Scientist: The target is a bacterial histidine kinase, possibly a single domain of it: MLAELSMHIMDIVQNSISAGASFVRVKIEQKESTNTLTIEVEDNGKGMTEEEIKKVQDPFYTTKSYKKVGLGIPLFKQTAEHCDGSFEILSTPGKGTLIRATFKSSHIDLPPMGNLRDTILTLIVGKPEVDFLFEIYKDGVSFILDTREVKKELQDVPINHPEVIKFLEEYIDTNLKAMEVVS

The starting binder is a nanobody, numbered sequentially along its chain: EVQLLESGGGEVQPGGSLRLSCAASGFDLRYAMMSWYRQAPGKQREWVSTISPLGKTNYAESVKGRFTISRDNAKNTLYLQMSSLRAEDTAVYYCAKLRSLGGSGDIPDLDVNYWGQGTLVTVKP

Where does it sit?

Colleague: Against the target's helical residues between E149 and V182, and a strand including V141 to I144. The structures and binding outcomes here are computed predictions, not measurements.

Scientist: Does the binder substitution L101W tighten its grip?

Colleague: Seemingly yes; predicted binding is far better. In CDR3, leucine contacts the target's V150 and Y171. Tryptophan keeps both, reaches F167 and E153, and hydrogen-bonds to E153. Its broad ring probably fills this helical surface better while offering a polar NH. L101W enters the baseline, the best design so far.

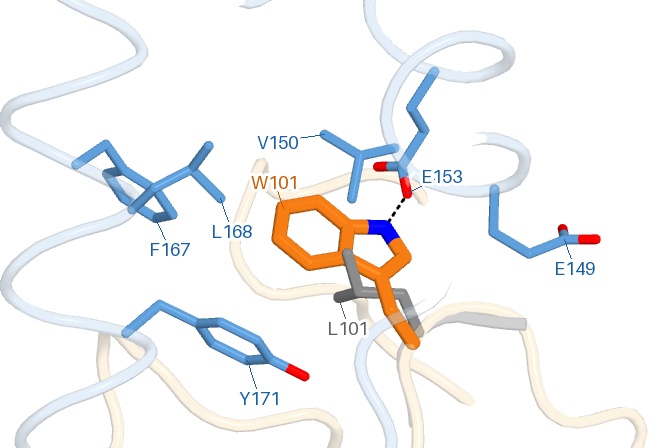
L101W near target E149, V150, E153, F167, L168 and Y171, with the old side chain gray, the new orange and the target blue. Here and below, any dashes link polar atoms that lie close in one sampled model; the text goes by what most predictions agree on, which may be fewer bonds.

Scientist: Does M33A retain, exceed or fall short of the baseline's binding?

Colleague: It exceeds it in the prediction, and is kept. Neither residue at this CDR1 position makes steady target contact. The effect may be indirect: binder W101 gains target E149 and L168, although binder R99 loses a hydrogen bond to target G140.

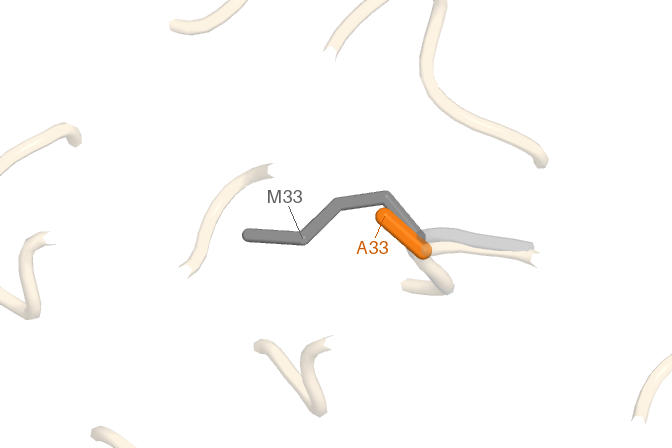
M33A, with no target residue close enough to draw.

Scientist: Is W101F an improvement?

Colleague: No, it's predicted to be on par, so tryptophan stays. Phenylalanine keeps target E149, V150, E153 and Y171 but loses F167, L168 and the hydrogen bonds. Aromatic packing may matter more than those bonds.

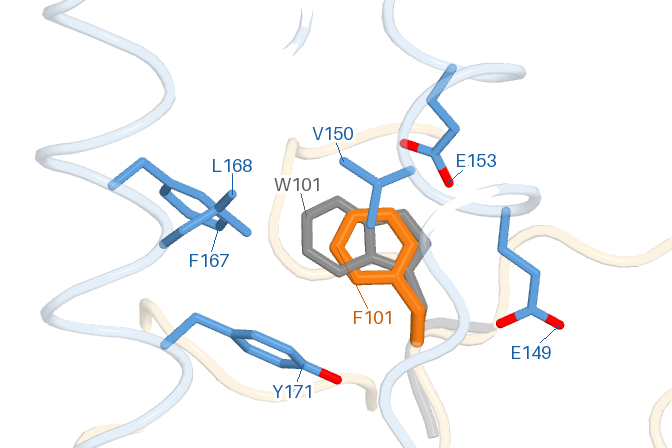
W101F near target E149, V150, E153, F167, L168 and Y171.

Scientist: If Y31G were built, would it beat the baseline?

Colleague: Probably not; it's expected to fall short. This CDR1 tyrosine lies against target F167, E170 and Y171, whereas glycine only grazes the aromatic pair. Removing the side chain likely leaves that patch poorly covered.

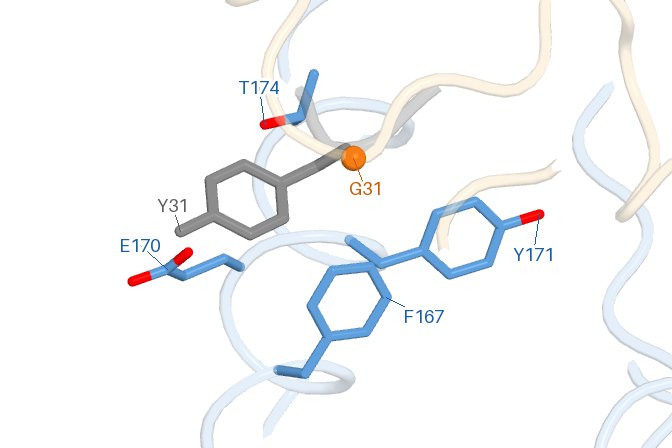
Y31G near target F167, E170, Y171 and T174.

Scientist: Would L98Y be preferred for engaging the target?

Colleague: No, the baseline is predicted to bind better. In CDR3, leucine just brushes target N175, and tyrosine finds no lasting contact. The contacts leave the decline largely unexplained.

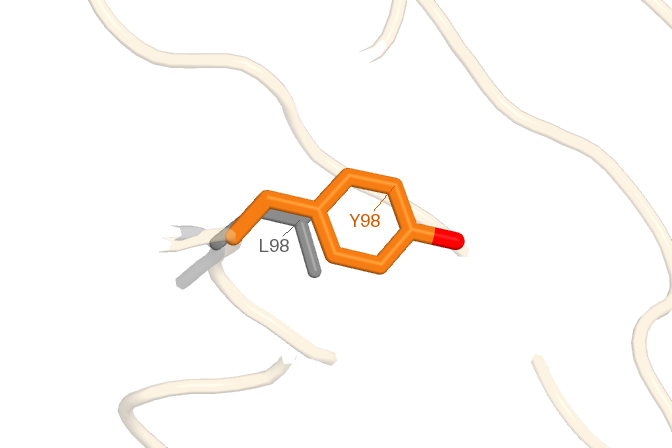
L98Y, with no target residue near enough to show.

Scientist: Does L110E hold on more tightly?

Colleague: Seemingly yes; modelled binding improves, and it joins L101W+M33A in the baseline. Neither side chain at this CDR3 position steadily touches the target. Binder Y31 gains target T174, while binder L54 and S100 lose contacts. Glutamate may suit the loop's surroundings better, but the interface offers no clear reason.

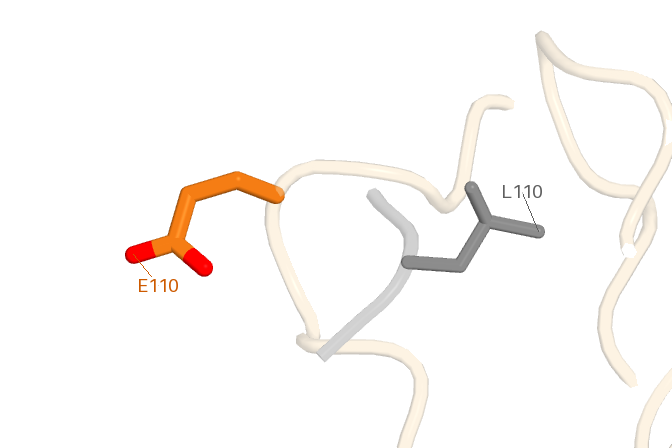
L110E, with the old binder laid onto the new pose and no target residue close enough to draw.

Scientist: Does N113H match, exceed or fall short of that baseline?

Colleague: It falls far short in the prediction. Both CDR3 residues touch target V141, but histidine loses asparagine's hydrogen bond to the S142 backbone. Binder K97 also loses its bond to target N175, and binder R99 its packing against target I144. The small amide probably helps align the loop with the strand.

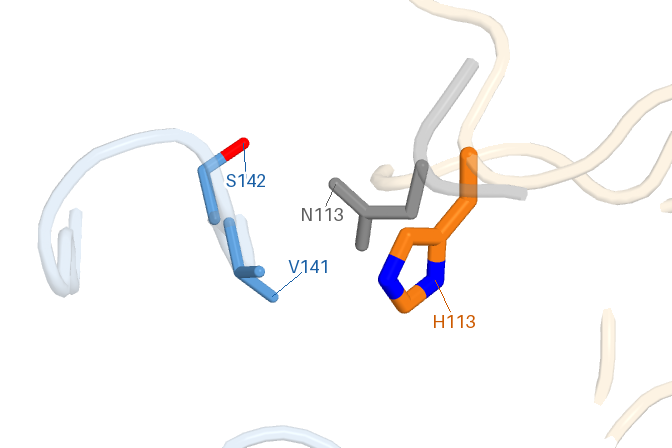
N113H near target V141 and S142.

Scientist: Does L98F improve on the baseline?

Colleague: No, it's a predicted step backward. Like leucine, phenylalanine only skims target N175, while binder Y31 loses target T174 and its backbone bond to N175. Both aromatic replacements fare worse, so a ring here may disturb the neighbouring loops.

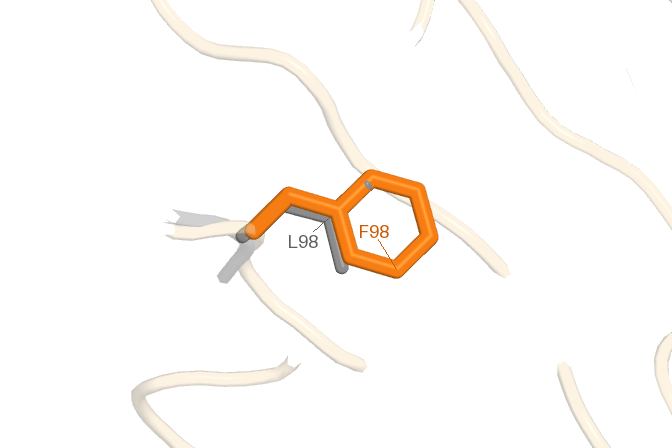
L98F, with no target residue within drawing range.

Scientist: Would S52H, once built, beat the baseline?

Colleague: Probably not; they're computed to be even. The CDR2 serine hydrogen-bonds to target E153, which histidine hardly touches. Binder L54 gains a backbone bond to that glutamate and packs against it and target L154, perhaps compensating. Serine stays.

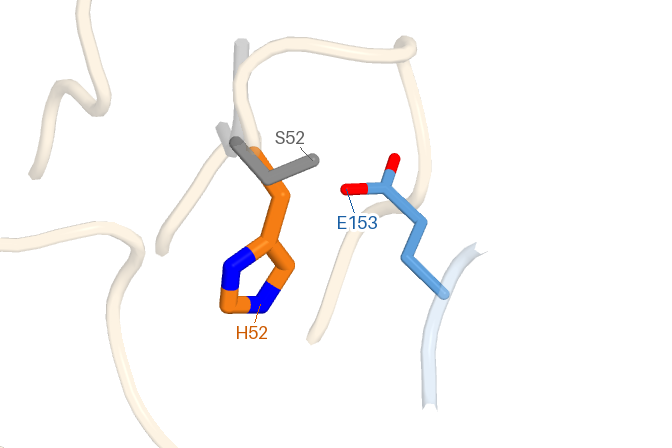
S52H beside target E153.

Scientist: Would P53L be the preferred binder?

Colleague: No, the baseline's predicted binding is far better. Both residues meet target F167 and Y171, but binder Y31 loses target T174, and binder W101 its packing on target E153. Proline's compact, rigid ring may let CDR2 sit without displacing its neighbours.

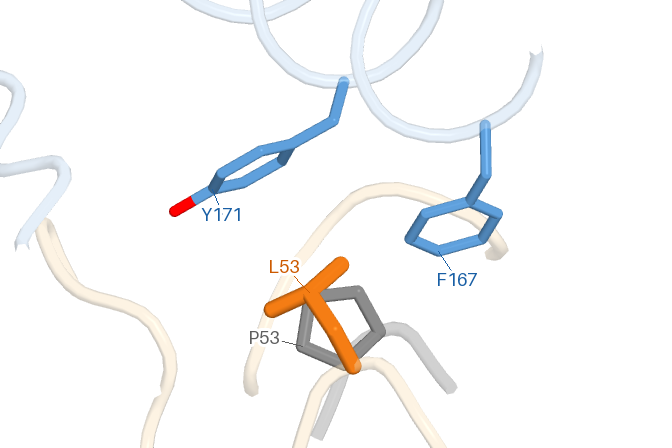
P53L near target F167 and Y171.

Scientist: Does Y31P grip more tightly?

Colleague: Seemingly not; the modelled grip loosens. Proline keeps tyrosine's contacts with target F167, E170, Y171 and T174 but loses the backbone hydrogen bond to N175. Its constrained backbone may fit poorly, despite a new salt bridge from binder R30 to target E170.

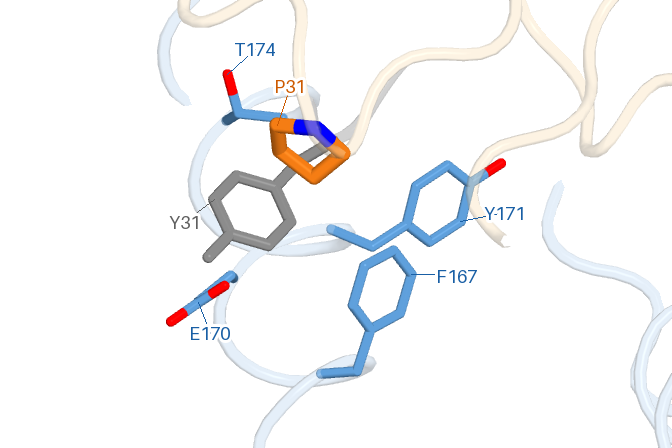
Y31P near target F167, E170, Y171 and T174.

Scientist: Does G103N retain, exceed or fall below the baseline's binding?

Colleague: It's predicted to retain it, so glycine stays. In CDR3, glycine scarcely reaches target E149, while asparagine rests against it and hydrogen-bonds to its backbone. The cost of taking an amide out of water may offset that gain.

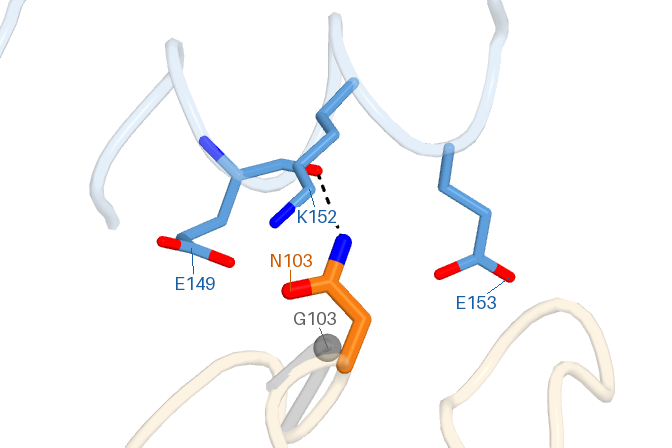
G103N near target E149, K152 and E153.

Scientist: Is P53W an improvement?

Colleague: No, it's a large predicted step backward. Proline nestles against target F167 and Y171, but the tryptophan variant cannot be placed reliably, so its contacts are unknown. As with leucine, added bulk or lost rigidity could be responsible.

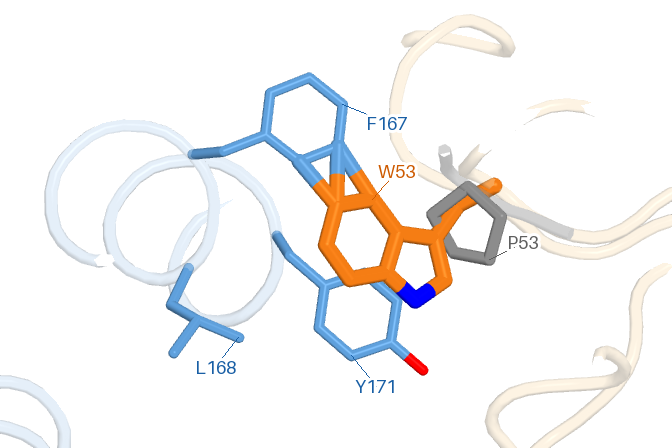
P53W with target F167, L168 and Y171.

Scientist: Assuming K97I were built, would it come out ahead?

Colleague: Probably not; expect a tie, which leaves lysine in place. Isoleucine gives up this CDR3 position's hydrogen bond to target N175 and makes no steady contact. Binder F27 settles against target T174, N175 and A178, possibly making up the difference.

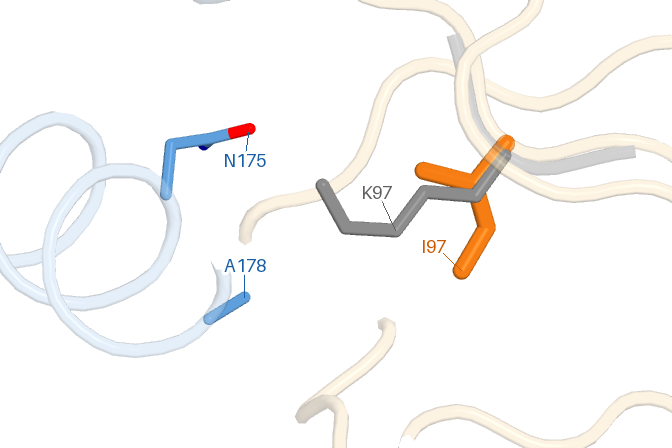
K97I near target N175 and A178.

Scientist: Would Y31V be preferred over the baseline?

Colleague: No; neither is predicted to bind better, and tyrosine stays. Valine covers the same target patch of F167, E170, Y171 and T174. Like the proline variant, it loses the bond to target N175 and gains binder R30's salt bridge, so that lost bond alone can't explain proline's decline. A new backbone bond from binder D28 to target T174 may help here.

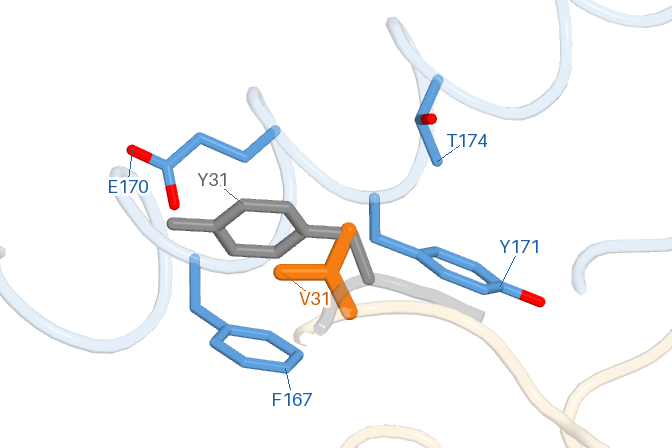
Y31V near target F167, E170, Y171 and T174.

Scientist: Does R99P hold the target more tightly?

Colleague: Seemingly not; the predicted grip stays similar, and arginine remains. Proline loses the hydrogen bond to target S142 and the packing on I144, but still touches S142 and keeps the backbone-to-backbone bond with I144. Binder S100 takes up packing on target I144. Main-chain pairing may be what counts in this part of CDR3.

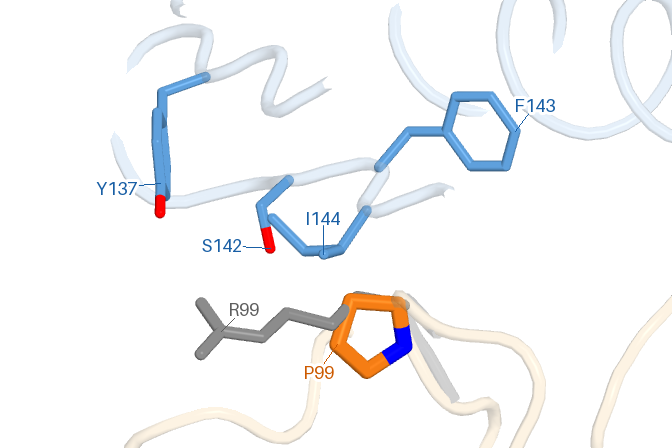
R99P near target Y137, S142, F143 and I144.

Scientist: Which design is best overall?

Colleague: L101W+M33A+L110E, which has a confidently modelled interface and is predicted to bind far better than the start: EVQLLESGGGEVQPGGSLRLSCAASGFDLRYAAMSWYRQAPGKQREWVSTISPLGKTNYAESVKGRFTISRDNAKNTLYLQMSSLRAEDTAVYYCAKLRSWGGSGDIPDEDVNYWGQGTLVTVKP

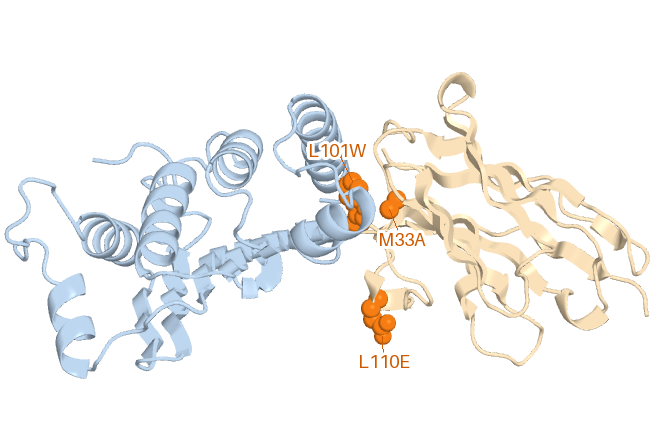
The whole final complex, with the target pale blue, the binder pale orange and the side chains changed by L101W+M33A+L110E as orange spheres.

Scientist: What does this target want from a binder?

Colleague: On the helices, the predictions favor an aromatic at binder position 101, either tryptophan or phenylalanine, against target V150, E153 and Y171. They favor covering target F167 and Y171 with the binder's P53 and a tyrosine or valine at 31. Along the strand, they favor hydrogen bonds to the target's backbone, from binder N113 to S142 and from the main chain of binder position 99 to I144. Away from direct contact, they prefer binder A33 and E110.

In the binder, they argue against bulky replacements at 53, histidine at 113, aromatics at 98, and glycine or proline at 31. The substitutions tried at 52, 97, 99 and 103 are tolerated but bring no predicted gain.